Interviewer: The target is immunity protein Imm1 from Saccharothrix ecbatanensis: MDHTEWETMMYVGDSEFRVTQEGPHPNHQLRVSVRPAYGFAALNYMDQEDPHLTIANSYNPIRPVPDVDLIFSGSTGTVFPRTAAISIVDARSALVEWLMTRKRPSCIQWRPYDAY

The starting design is a 66-residue minibinder: LPPDVEMIPLGPPLPKEPEFQEMLEINRALARVIRKLSPTTRLGVIIRDDKTGELHEYLIRKKPKQ

Predicted complex (target, then binder):
């Protein structure tokens, strides 16, 4: 099985969904990509209620950027920018904060989502 | 998992691949947080196999008292 083709999305479910013809979609969700062999992860956070930063990627300020590609969407073959790759420890801390606060985690840096 | 937290599969069981172990560790950490939250809080996780399109969905939540 090719494990690098897995996408993980997380949401806190309590009826915060946007309804479309294809069905309900979360208003708040967090996409997680993890490469355990390299020790890196990347996060994408969507919050339809945050007009300042509706969609954001995690950001690693350390240079040189990690030499790792993290899958954003395997069906389209897109990857996170390498500047989004943060340590798994920091990603875990961010996910814990997100679950506790229901808000974009402040313990890591973020940059606006740029689809390209 | 904590004894008062459950993981409810909503589809096929997760594969037992070694690369999944770090995501499972993250889920265990999040389960410990869920113990401290409202009993209505549900953490949903969707893992998509991009080669087959198969979805592995599950919820992590506090066990209901009823």
């Amino acid at each position: 099985m090719d494990h690098t083709e897995w996408e993980t999305m997380m949401y806190v479910g309590d009826s915060e969904f946007r309804v479309t013809q294809e069905g309900p979609h979360p208003n708040h969700q967090l996409r997680v990509s993890v490469r355990p062999a390299y020790g890196f992860a990347a996060l994408n956070y969507m919050d339809q209620e945050d007009p300042h930063l509706t969609i954001a990627n995690s950001y690693n300020p350390i240079r040189p950027v990690p030499d790792v590609d993290l899958i954003f969407s395997g069906s389209t073959g897109t990857v996170f920018p390498r500047t989004a790759a943060i340590s798994i420890v920091d990603a875990r801390s961010a996910l814990v904060e997100w679950l506790m606060t229901r808000k974009r985690p402040s313990c890591i840096q973020w940059r606006p989502y740029d689809a390209y | 998992l904590p004894p008062d937290v459950e993981m409810i599969p909503l589809g096929p069981p997760l594969p037992k691949e070694p690369e999944f172990q770090e995501m499972l560790e993250i889920n265990r950490a999040l389960a410990r947080v869920i113990r401290k939250l409202s009993p209505t809080t549900r953490l949903g996780v969707i893992i998509r196999d991009d080669k087959t399109g198969e979805l592995h969905e599950y919820l992590i939540r506090k066990k209901p008292k009823q």

How does it sit?

Designer: Its helix lies against a largely hydrophobic target surface including M10, L95, V96 and L99. Its second strand pairs, backbone to backbone, with the target from E5 to G13, and several of its side chains gather around target W6. Every structure and change in binding described here is computed, not measured.

Interviewer: Take the binder mutations I26→M + H56→I. I26 grazes target V34, R92 and L95, while H56 rests on W6.

Designer: The design ranks worse than the start, which remains our reference, the best so far. No reliable pose emerges, so the cause is unclear.

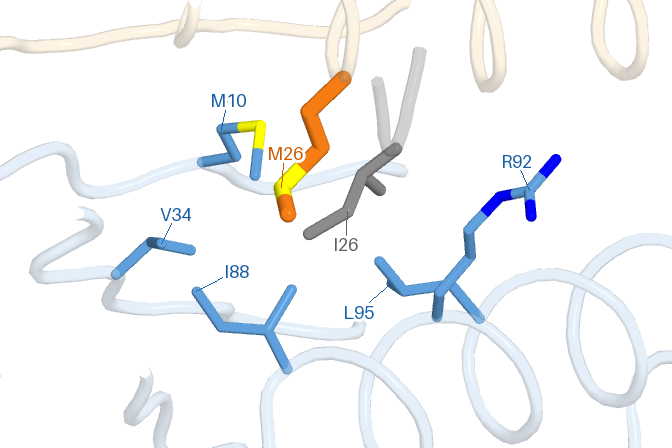
I26→M near target M10, V34, I88, R92 and L95, with the old side chain gray, the new orange and the target blue. Each close-up shows one of several predicted models, with close polar atoms joined by dashes; the text counts only contacts that most of the models share.

Interviewer: What about F20→I + L30→F? F20 touches target W6, and L30 nestles among M10, L95, V96 and L99.

Designer: This also ranks worse. I20 still meets W6, but F30 loses target V96. A rigid ring may fit this patch less well than leucine, though either mutation could be responsible.

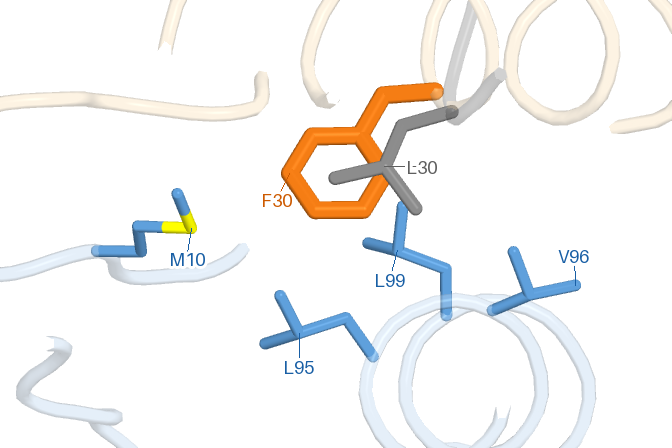
L30→F beside target M10, L95, V96 and L99.

Interviewer: And M23→I + D49→N? M23 lies against target T8 and V32, and D49 against W6.

Designer: It ranks better and becomes the reference. I23 shifts to target M10, while N49 keeps W6. Removing a negative charge near the acidic target strand may help, as may isoleucine's packing.

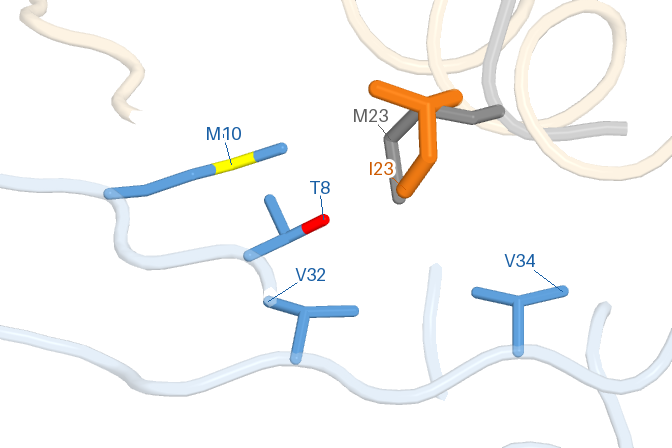
M23→I with target T8, M10, V32 and V34.

Interviewer: Now A29→E + G44→Y. A29 only brushes target R92, and G44 pairs with Y11 through its backbone.

Designer: The pair ranks better, so both carry forward. E29 forms a salt bridge with target R92 and touches V96. Y44 keeps the pairing and reaches target V19. Complementary charge and added packing could each contribute.

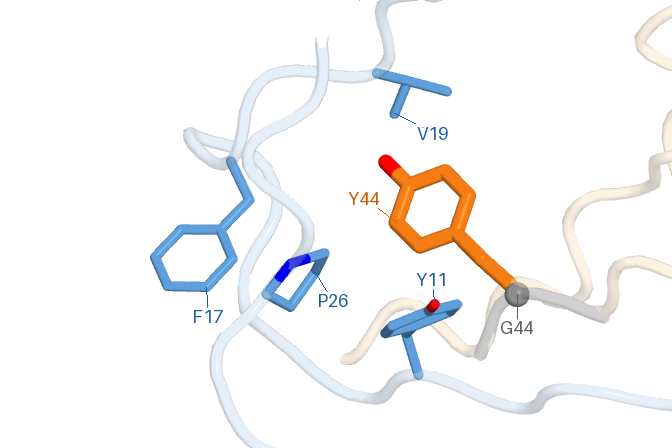
G44→Y among target Y11, F17, V19 and P26.

Interviewer: In this reference, E19 hydrogen-bonds to target W6, and R42 makes a backbone bond to G13. What does E19→V + R42→N do?

Designer: The ranking hardly moves, and the reference stays. V19 skims target T4 and W6. N42 touches F17 and retains the backbone bond, which probably matters more than its side chain.

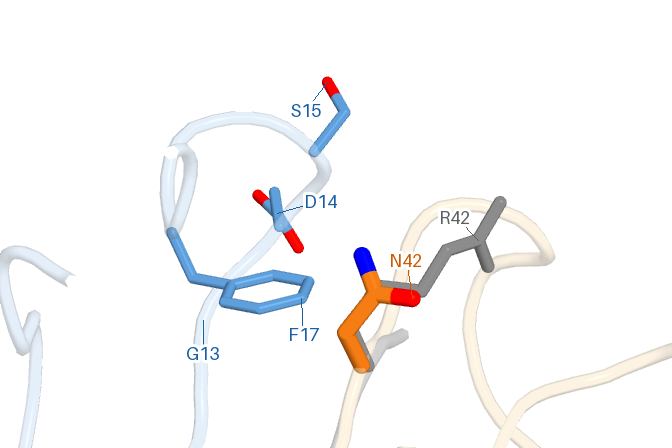
R42→N near target G13, D14, S15 and F17.

Interviewer: Consider R48→Y + E57→R. R48 has a backbone bond and a salt bridge to target E7, while E57 has no consistent partner.

Designer: It ranks about level. Y48 keeps its backbone bond and packing with E7, and R57 finds no lasting contact. The salt bridge appears dispensable here.

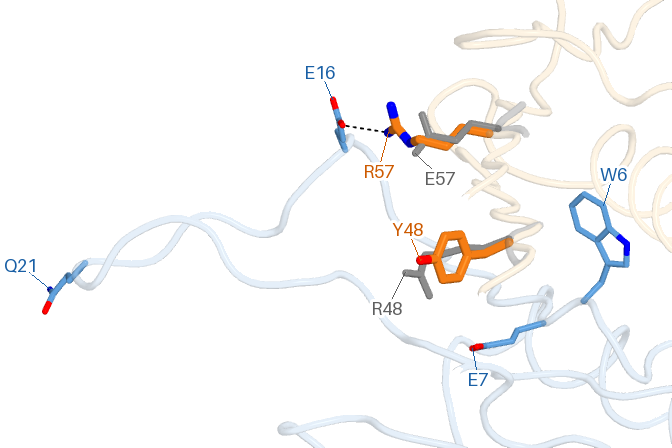
R48→Y + E57→R with target W6, E7, E16 and Q21.

Interviewer: How about E22→Q + K51→R? E22 sits against target V34, P36 and I88 and forms a salt bridge with R92. K51 touches E5.

Designer: That ranks worse. Q22 keeps the packing but loses the bridge, while R51 gains bridges to target D2 and E5. The missing charge beside R92 is the likelier cost.

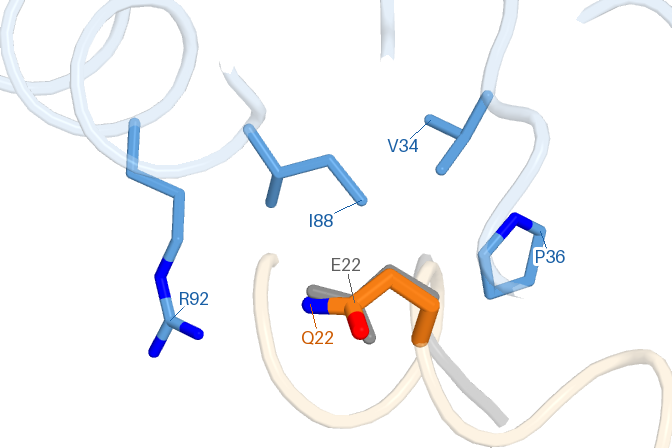
E22→Q beside target V34, P36, I88 and R92.

Interviewer: And R42→H + N49→Y, where R42 pairs with target G13 and N49 contacts W6?

Designer: The ranking is essentially unchanged. H42 preserves the pairing and touches target S15, and Y49 stays on W6. Both positions seem to accept a ring.

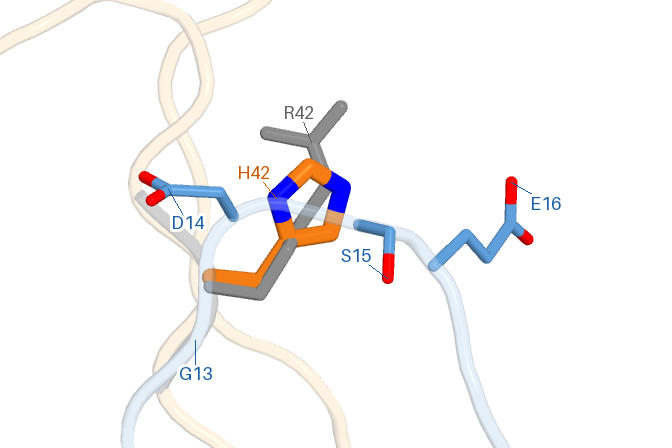
R42→H near target G13, D14, S15 and E16.

Interviewer: Take L30→V + Y44→I. L30 covers target M10, L95, V96 and L99. Y44 pairs with Y11 and touches V19.

Designer: This ranks far worse. V30 scarcely reaches target M10, L95 and L99, and I44 keeps its backbone bond but trades V19 for packing on Y11. Both shorter side chains probably leave space unfilled.

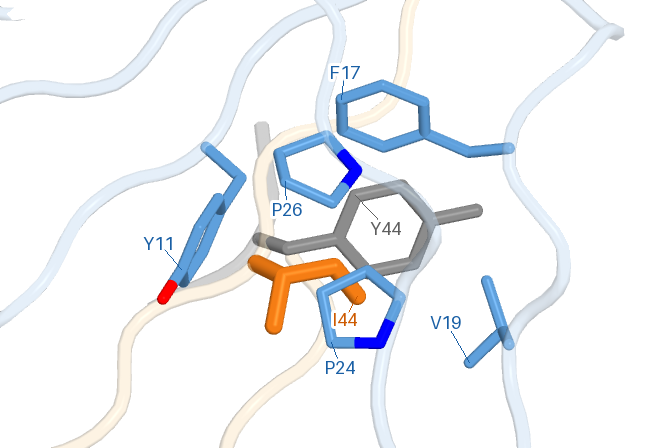
Y44→I among target Y11, F17, V19, P24 and P26.

Interviewer: What of L1→N + E19→I? L1 has no regular target contact, and E19 hydrogen-bonds to W6.

Designer: We get a better ranking and a new reference. N1 remains unengaged, while I19 rests on target M1 and H3. That packing may help, but valine showed no gain in its own pairing, so hydrophobicity alone is an incomplete explanation.

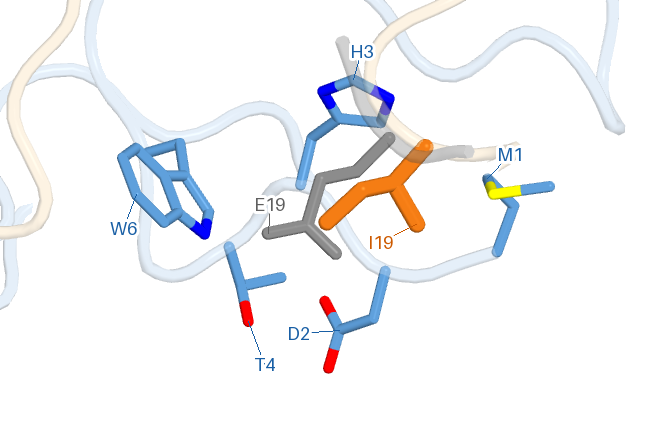
E19→I with target M1, D2, H3, T4 and W6.

Interviewer: Now E25→G + N49→S. E25 grazes target R92, while N49 touches W6 and, in this reference, hydrogen-bonds to E5.

Designer: The design ranks far worse. G25 makes no stable contact, and S49 keeps W6 but loses the bond. Tyrosine was tolerated at 49, so I suspect glycine's flexibility weakens the helix, though the two effects are not separated.

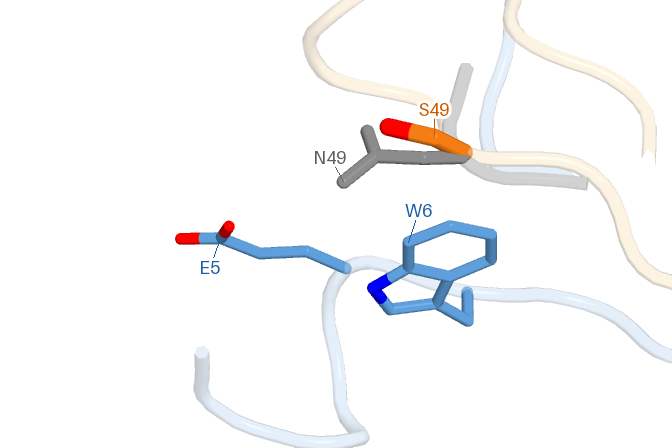
N49→S beside target E5 and W6.

Interviewer: And K51→R + E54→M? K51 now forms a salt bridge with target E5, and E54 touches W6.

Designer: It ranks about the same. R51 preserves the bridge, and M54 has no steady partner. Arginine seems tolerated at 51, strengthening the suspicion that E22→Q caused the earlier drop.

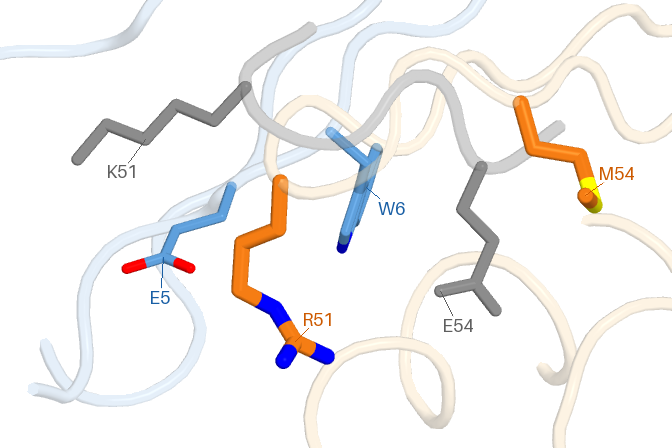
K51→R + E54→M near target E5 and W6.

Interviewer: I34 contacts target L99, and V45 contacts M10. What happens with I34→W + V45→L?

Designer: The ranking is far worse, with no dependable pose. Larger side chains might crowd the hydrophobic interface, but there are no contacts to confirm that.

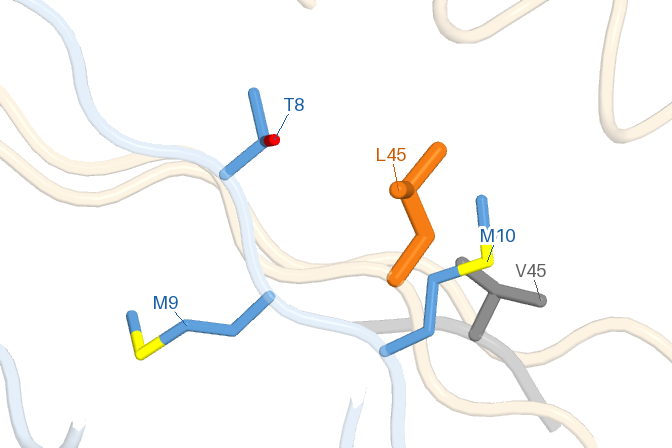
V45→L with target T8, M9 and M10.

Interviewer: Consider E22→R + L37→P. E22 bridges to target R92 and touches P36 and I88, while L37 lies on L99 and M100.

Designer: This too ranks far worse, and its placement is uncertain. Arginine could repel target R92, and proline could distort the loop after the binder's helix.

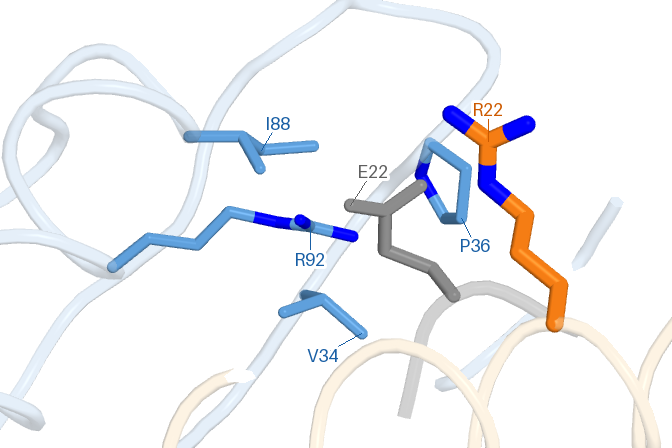
E22→R, overlaid on the earlier design's pose, near target V34, P36, I88 and R92.

Interviewer: What about E25→Q + D50→N? E25 brushes target R92. D50 pairs with E5, hydrogen-bonds to G74's backbone and sits near the like-charged E7.

Designer: It ranks level with the reference, which stays. Q25 hydrogen-bonds to target R92. N50 keeps the pairing and removes the like charge but loses G74, so gains and losses may cancel.

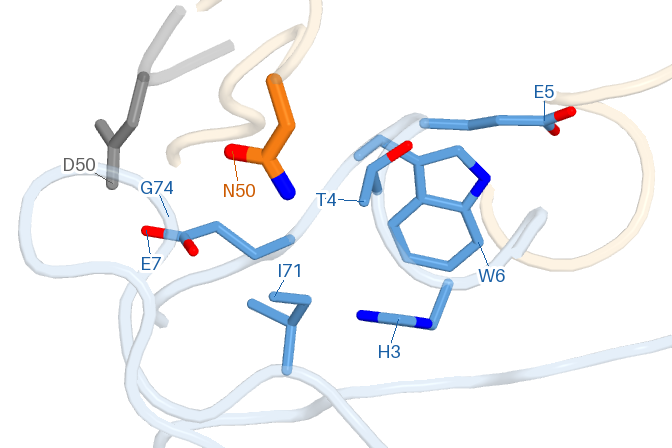
D50→N, with the old binder overlaid on the new pose, near target H3, T4, E5, W6, E7, I71 and G74.

Interviewer: And F20→T, where F20 rests on target W6?

Designer: It ranks better and is kept. T20 still touches W6, which gains packing from binder L14 and P15 and a hydrogen bond from E17. The smaller side chain probably lets that loop close in. Isoleucine's effect here remains unknown, since it came with L30→F.

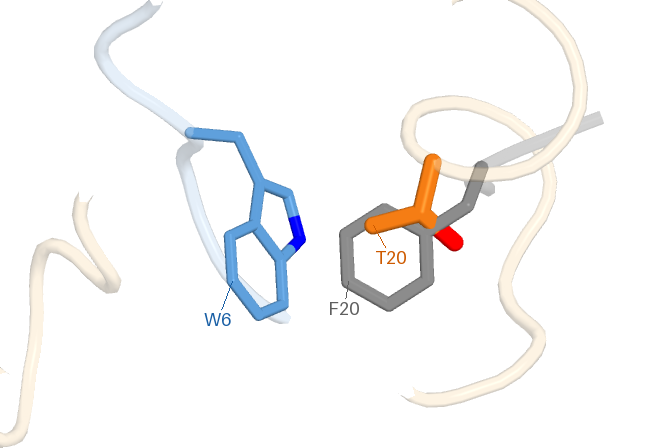
F20→T beside target W6.

Interviewer: Which design is best overall?

Designer: That one, carrying L1→N + E19→I + F20→T + M23→I + A29→E + G44→Y + D49→N. It ranks far better than the start, with a confidently predicted interface.

Its sequence is: NPPDVEMIPLGPPLPKEPITQEILEINRELARVIRKLSPTTRLYVIIRNDKTGELHEYLIRKKPKQ

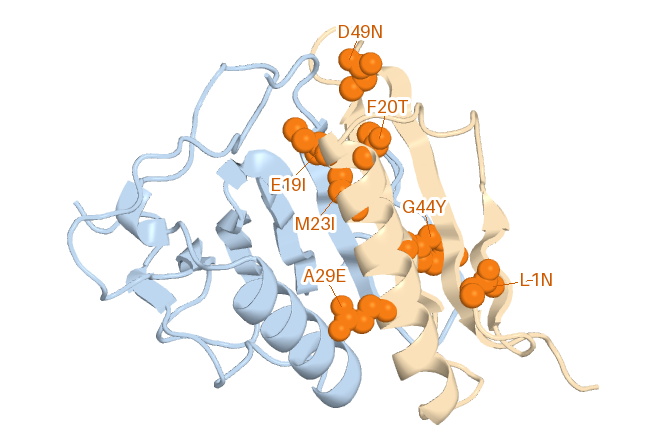
The final complex, target pale blue and binder pale orange, with side chains that differ from the start as orange spheres.

Interviewer: So what does this target want from a binder?

Designer: The predictions favor an aliphatic face, binder L30, V33, I34, L37 and V45, over target M10, L95, V96, L99 and M100, with acidic E22 and E29 meeting target R92. They favor strand pairing through binder positions 42, 44, 46, 48 and 50, with tyrosine at 44 and some side-chain freedom at 42, 48 and 50. Around target W6, they favor a small threonine at binder 20, alongside I19 and N49.

The cautions are less certain, because they come from paired mutations. Avoid resizing binder L30, shortening Y44, enlarging I34 or V45, removing or reversing the charge at 22, and placing glycine at 25 or proline at 37.